A nanobody against an acylphosphatase

The binder covers an arginine-rich helix and the loop that follows it on an acylphosphatase from Acidobacteriota. Charged and nonpolar side chains lie close together here, beside exposed backbone. All structures and outcomes below are computed predictions, untested by experiment.

The target sequence: MHVSRRYVISGRVQGVGFRYFTQDAAVREDVCGWVRNMADGRVEVEAEGETEAVQRFEIRVRCGPPGARVDGVETTDRGVGVVSDPTPAPRRRNTGFAIR

The starting nanobody: QVQLVESGGGLVQAGDSLRLSCAASGRTSSIFAMAWFRQAPGKEREFVAAIIWLVDLTYYADSVRGRFTISKDNAKNTVNLRMNSLKSEDTAIYYCAALSSQRIPGIRDPEKYDYWGQGTQVTVSS

Residues are numbered sequentially along each chain, without an antibody numbering scheme. At the start, the binder's Phe32 in CDR1, Ile52, Leu54, Val55, Leu57 and Tyr59 in CDR2, and Ile104 in CDR3 meet the target, mostly around its Ile59 and Cys63. Every swap is in the binder, and each mutant is built from and compared with the current lead, the best design so far.

What's the predicted verdict on P105N? Neutral, with binding about unchanged. Pro105 in CDR3 has no steady contact, whereas asparagine hydrogen-bonds to the backbone of the target's Val70. The binder's Asp56 gains salt bridges to the target's Arg28 and Arg60, but Val55, Leu57 and Tyr59 lose contacts. Gains and losses may cancel, and the starting design stays.

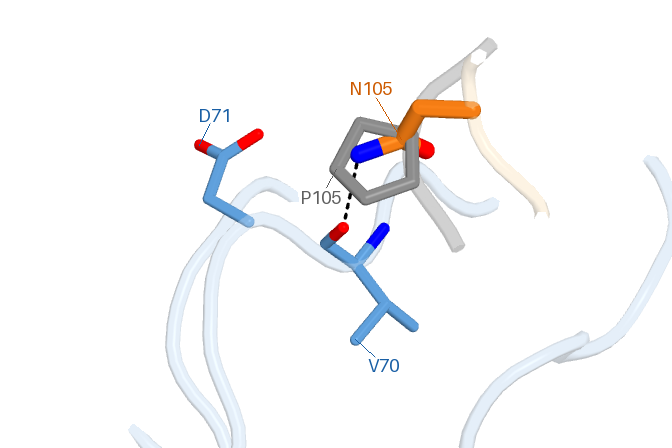
P105N beside the target's Val70 and Asp71, with the old side chain gray, the new one orange and target residues blue. The close-ups each come from a single predicted structure, whose polar contacts are dashed; the text goes by what most predictions agree on, which may be fewer bonds.

Does L54E make the modelled binder stickier? Yes, and it becomes the current lead. Leucine and glutamate both rest against the target's Ile59, so the contacts don't explain the gain. A negative charge plausibly suits the target's nearby Arg56, although no salt bridge appears.

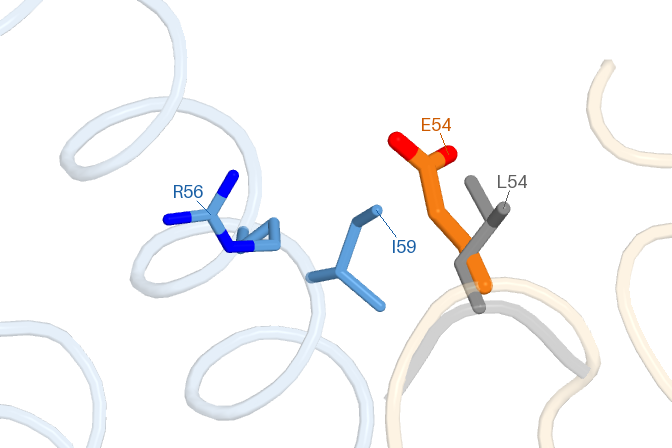
L54E with the target's Arg56 and Ile59.

Is predicted binding preserved when P105N is added to this new lead? No, it's reduced, and proline stays. Here Pro105 lies against the target's Arg62 and Cys63, so asparagine gives up packing for its backbone bond to Val70. The binder's Ile104 gains Cys63, while Phe32 loses it and Tyr59 leaves Pro66. Replacing proline seems to cost more once it has contacts to lose.

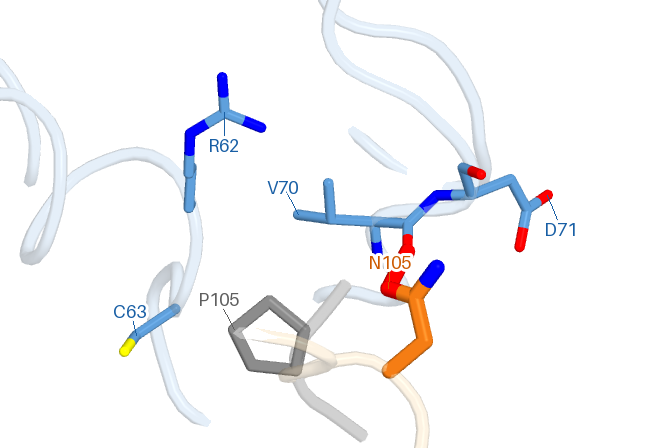
P105N with the target's Arg62, Cys63, Val70 and Asp71.

True or false: I52H, L57M and R108P together are predicted to favor binding. False; they strongly disfavor it, and no reliable pose emerges. In the current lead, Ile52 touches the target's Cys63, Leu57 touches Phe21 and Cys63, and Arg108 grazes Pro66. Polar histidine may suit this nonpolar spot poorly, but no single swap can be blamed.

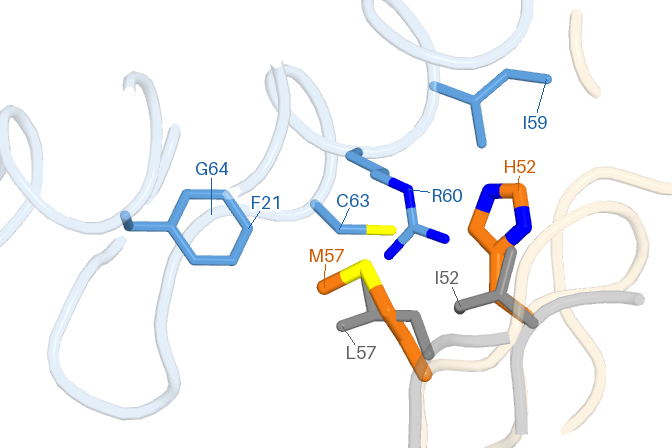
L57M and I52H with the target's Phe21, Ile59, Arg60, Cys63 and Gly64.

How does Y59D fare in the prediction? Very unfavorably, with no dependable placement of the binder. Its Tyr59 hydrogen-bonds to the backbone of the target's Gly64 and leans on Pro66. Aspartate is short, has no ring and normally cannot donate a hydrogen bond, so it probably fills neither role.

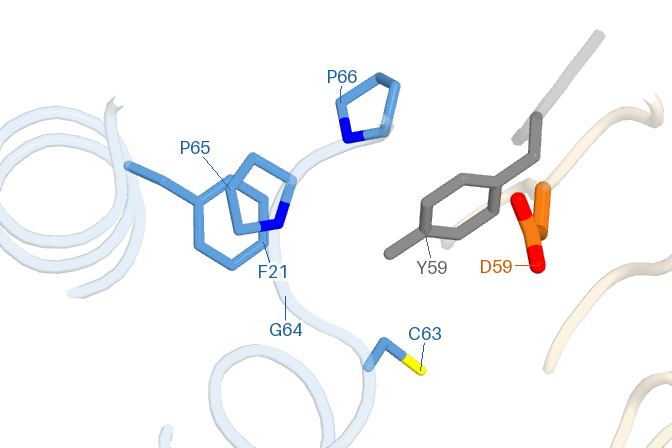
Y59D with the target's Phe21, Cys63, Gly64, Pro65 and Pro66.

Is the P105S mutant expected to be stickier? No, less sticky, so the lead is unchanged. Proline's contacts with the target's Arg62 and Cys63 give way to a faint touch on Val70. Serine apparently offers little in return for the lost ring.

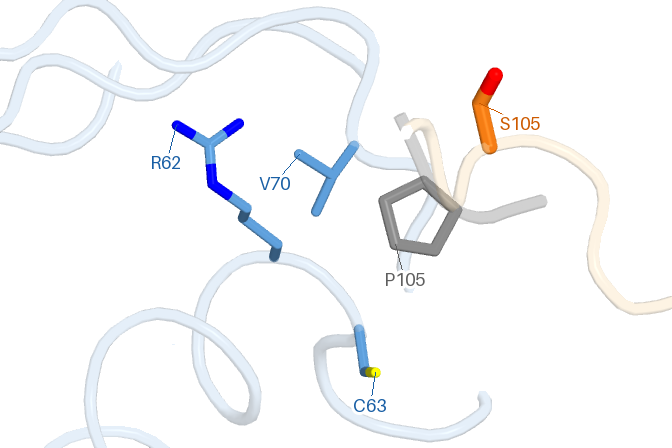
P105S with the target's Arg62, Cys63 and Val70.

Is computed binding preserved with W53L, I104Y and P105N? Preserved and improved, and all three carry forward. Position 53 has no steady contact before or after. Ile104 touched the target's Val70, while the larger tyrosine lies across Ile59, Arg62 and Cys63. Asn105 bonds to the Val70 backbone, and the binder's Phe32 loses Cys63. Tyrosine may cover the surface proline vacates, freeing position 105 for a polar role, though the credit belongs to the set.

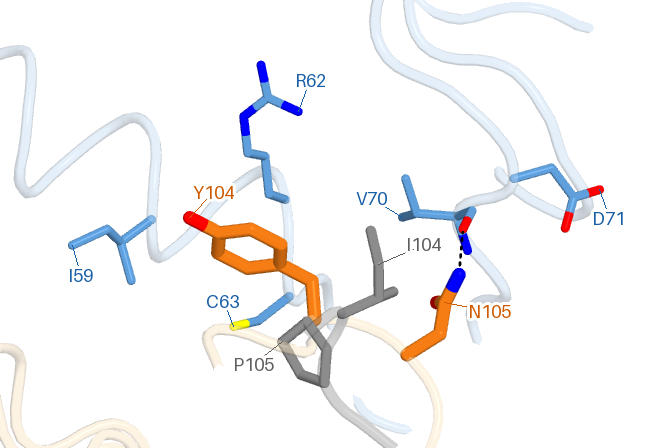
I104Y and P105N with the target's Ile59, Arg62, Cys63, Val70 and Asp71, the old binder laid onto the new pose.

True or false: I52V should favor binding in the model. True, and this mutant becomes the current lead. Ile52 pressed on the target's Cys63, whereas the smaller valine only brushes Ile59 and Cys63. In CDR3, Ile107 now reaches Cys63 and Arg108 hydrogen-bonds to the backbone of Pro66. Trimming the side chain may let neighboring residues settle closer.

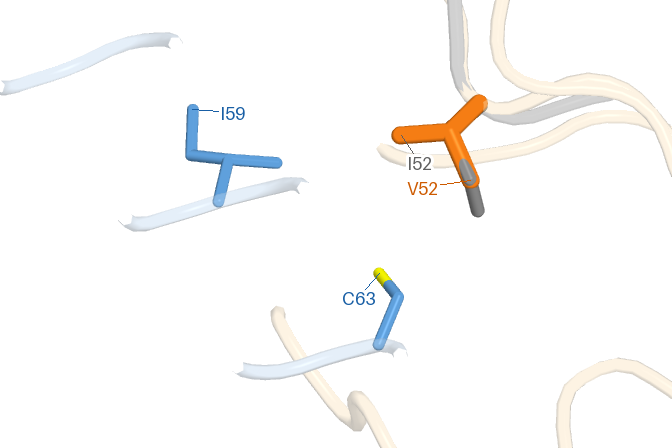
I52V with the target's Ile59 and Cys63.

What's the computed verdict on F32N, Y104K and N105G? Unfavorable, with much weaker binding. Phe32, which touches the target's Ile59 and Cys63 in the current lead, gives way to an asparagine with no steady contact. Lys104 merely skims Val70, and Gly105 loses the backbone bond. Val52 closes on Cys63, but Leu57, Ile107 and Arg108 lose contacts. Removing aromatic rings and putting a positive charge near arginines could both hurt, but the effects cannot be separated.

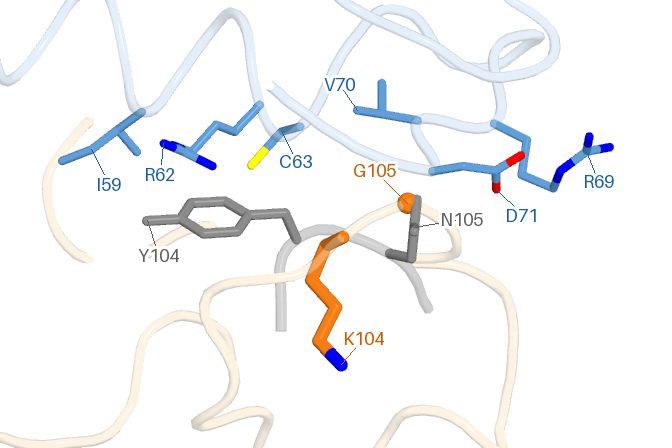
Y104K and N105G with the target's Ile59, Arg62, Cys63, Arg69, Val70 and Asp71.

Does Y104L make the binder stickier in the prediction? Yes, and it takes over as the current lead. Leucine keeps the target's Arg62, trading Ile59 and Cys63 for Gly72. The binder's Gln102 now hydrogen-bonds to the Ile59 backbone and lies against Arg62, while Ile107 and Arg108 lose their holds on Cys63 and Pro66. The smaller nonpolar side chain may make room for that glutamine.

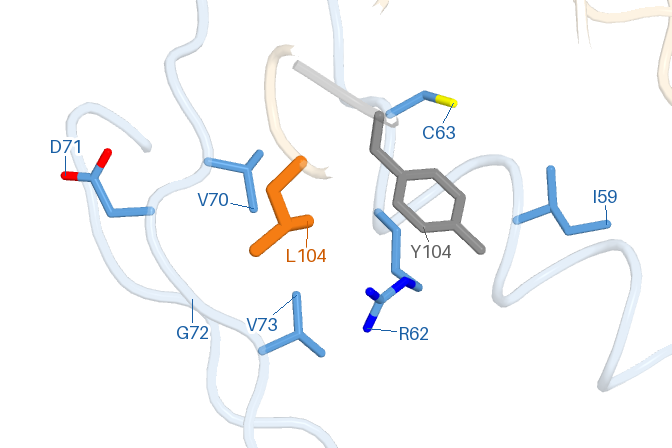
Y104L with the target's Ile59, Arg62, Cys63 and Val70 through Val73.

Does modelled binding survive E54L, Q102L and N105G? No, it's sharply reduced. Glu54, by now resting on the target's Arg56, becomes a leucine on Ile59. Leu102 keeps Arg62 but lacks glutamine's hydrogen bond, and Gly105 scarcely reaches Val70. The binder's Phe32 gains Cys63 and Leu104 loses Arg62. As a group, the polar side chains seem to supply something that packing cannot replace.

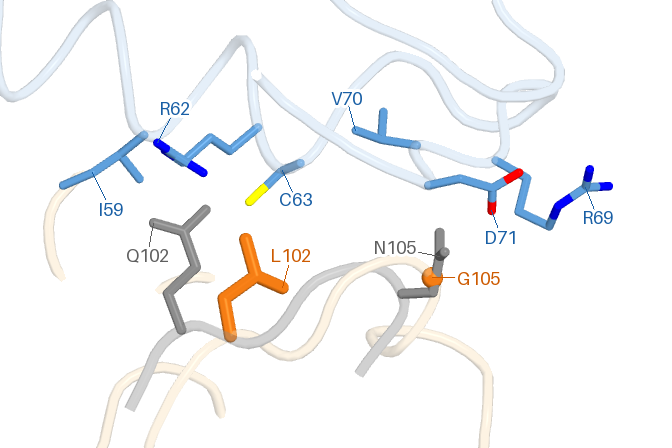
Q102L and N105G with the target's Ile59, Arg62, Cys63, Arg69, Val70 and Asp71.

True or false: N105G alone is expected to favor binding. False; it disfavors binding, and asparagine stays. The hydrogen bond to the target's Val70 backbone dwindles to a light touch, which suggests that the bond is useful in this lead. The drop is smaller than with the preceding triple, so E54L, Q102L or both probably added to that loss.

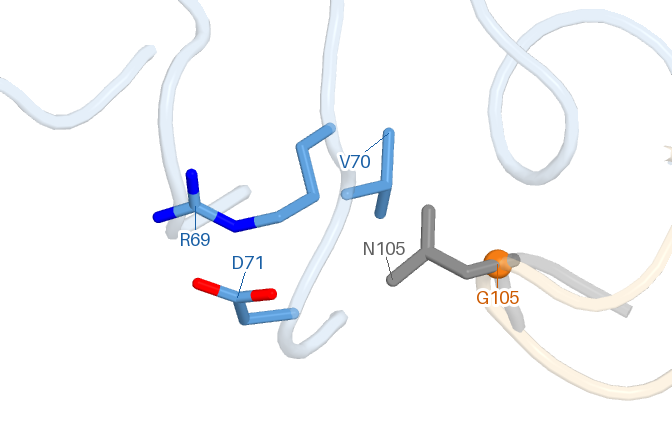
N105G with the target's Arg69, Val70 and Asp71.

What verdict does the model give E54G? Strongly unfavorable, with no convincing pose. Glycine removes both the charge and the side chain that lay against the target's Arg56, and it may also loosen CDR2.

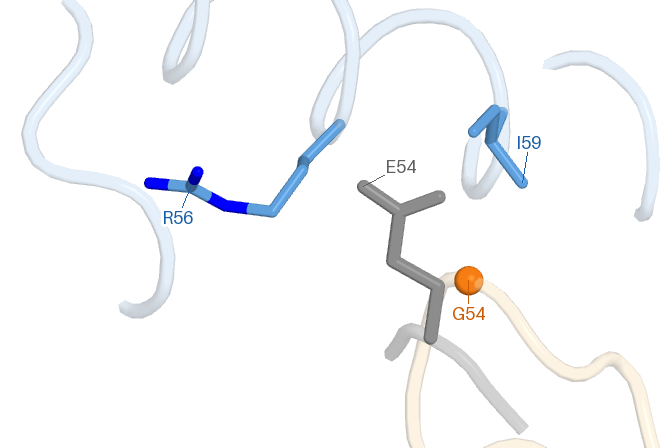
E54G with the target's Arg56 and Ile59.

Is Y59F predicted to make the binder stickier? No, far less sticky, and the pose becomes uncertain. Phenylalanine keeps the ring that met the target's Pro66 and lacks only the hydroxyl. Together with the aspartate result, this points to tyrosine's hydrogen bond with the Gly64 backbone as an important anchor.

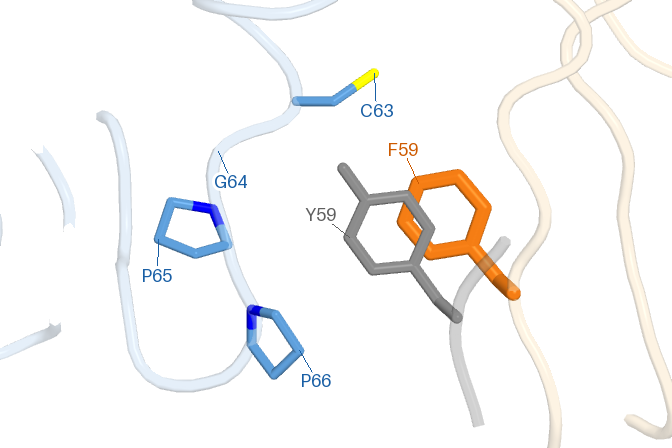
Y59F with the target's Cys63, Gly64, Pro65 and Pro66.

Is predicted binding preserved in the E54F mutant? No, it's greatly reduced, and the binder finds no reliable position. A bulky ring is no substitute for glutamate beside the target's Arg56. Leucine, glycine and phenylalanine differ widely in size, yet each trails glutamate, so charge is the likeliest explanation.

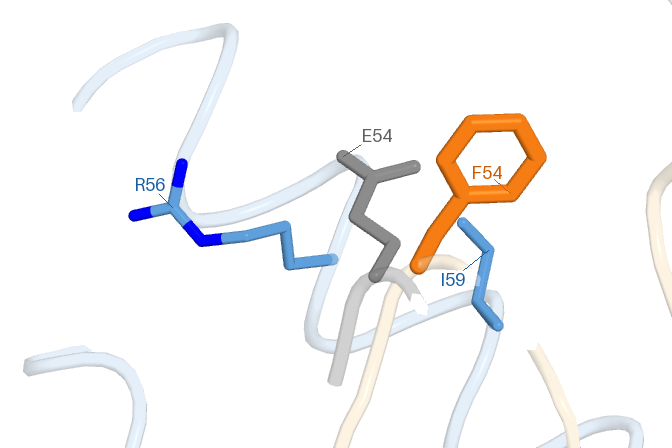
E54F with the target's Arg56 and Ile59.

True or false: V52G, V55A and R108Y would favor computed binding. False; they disfavor it heavily, leaving no trustworthy pose. Val52 and Arg108 touch the target only lightly, but Val55 nestles among its Arg56, Ile59 and Arg60, with a backbone hydrogen bond to Arg60. Shrinking both valines may hollow out the CDR2 contact, though R108Y could share the blame.

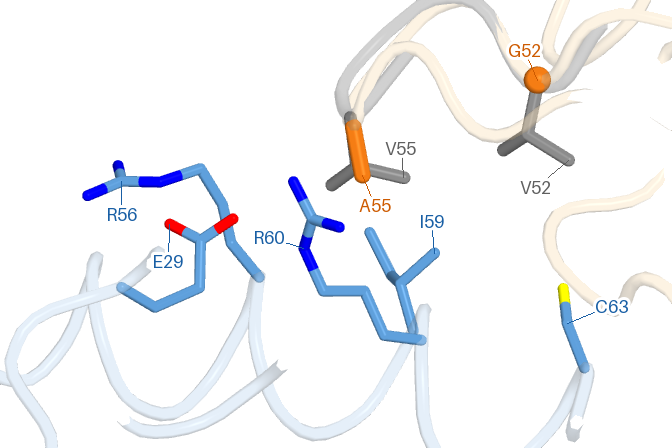
V55A and V52G with the target's Glu29, Arg56, Ile59, Arg60 and Cys63, the mutant laid onto the earlier design's pose.

What's the predicted verdict on V52I, L104I and N105G? Unfavorable by a wide margin. Ile52 presses on the target's Cys63 again, and the binder's Leu57 loses that contact. Ile104 keeps Arg62 and exchanges Gly72 for Val70, Asp71 and Val73, while Gly105 forfeits the backbone bond. Broader contact at 104 does not rescue a mutant that also undoes a helpful trim and removes a useful asparagine.

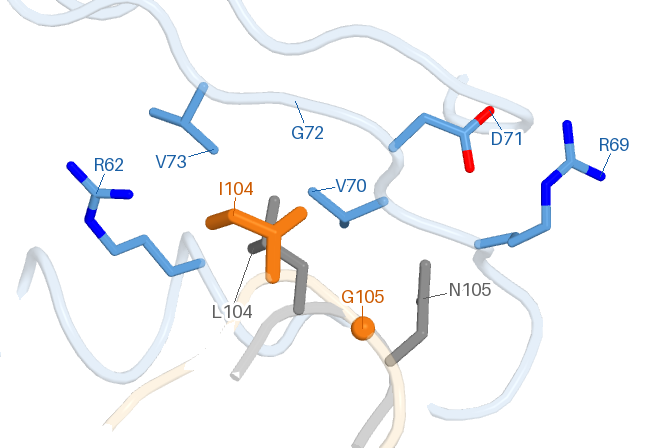
L104I and N105G with the target's Arg62 and Arg69 through Val73.

Do E54L, V55I and Q102S make the modelled binder stickier? No, much less sticky, with no credible pose. The swaps remove the charge beside the target's Arg56, enlarge the valine fitted against the helix, and shorten the glutamine that reached the Ile59 backbone. Any of these could contribute, and none is kept.

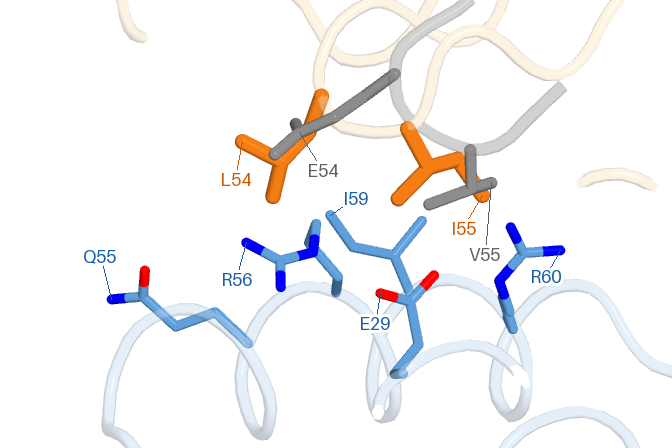
V55I and E54L with the target's Glu29, Gln55, Arg56, Ile59 and Arg60.

The best design overall is the lead reached with Y104L, carrying I52V, W53L, L54E, I104L and P105N relative to the start. Its predicted binding is far better than the starting nanobody's, and its interface is modelled with confidence.

Its sequence: QVQLVESGGGLVQAGDSLRLSCAASGRTSSIFAMAWFRQAPGKEREFVAAIVLEVDLTYYADSVRGRFTISKDNAKNTVNLRMNSLKSEDTAIYYCAALSSQRLNGIRDPEKYDYWGQGTQVTVSS

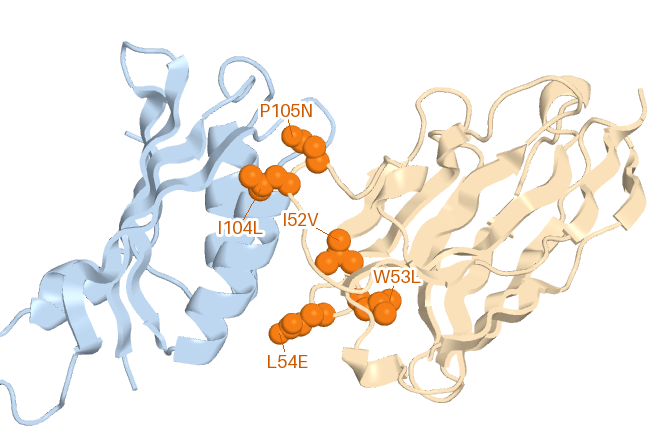
The whole final complex, with the target pale blue, the binder pale orange and side chains that differ from the start as orange spheres.

For this target, the predictions favor nonpolar packing along the helix, flanked by hydrogen bonds to exposed backbone. The clearest preferences on the binder are glutamate at 54 beside the target's Arg56, and tyrosine at 59, with its ring on Pro66 and its hydroxyl apparently holding the Gly64 backbone. Modest nonpolar side chains suit 52 and 104, where valine outperforms isoleucine and leucine outperforms tyrosine. Asparagine at 105, bonded to the Val70 backbone, beats glycine in the later lead, but it did not improve on proline by itself.

The binder's Phe32, Val55 and Leu57 pack against the target's helix and nearby Phe21, and Gln102 bonds to the Ile59 backbone. These look worth keeping, though each was changed only alongside other swaps. The predictions argue against removing the charge at 54, the hydroxyl at 59 or the side chain at 105, and against assuming that a larger side chain will grip better.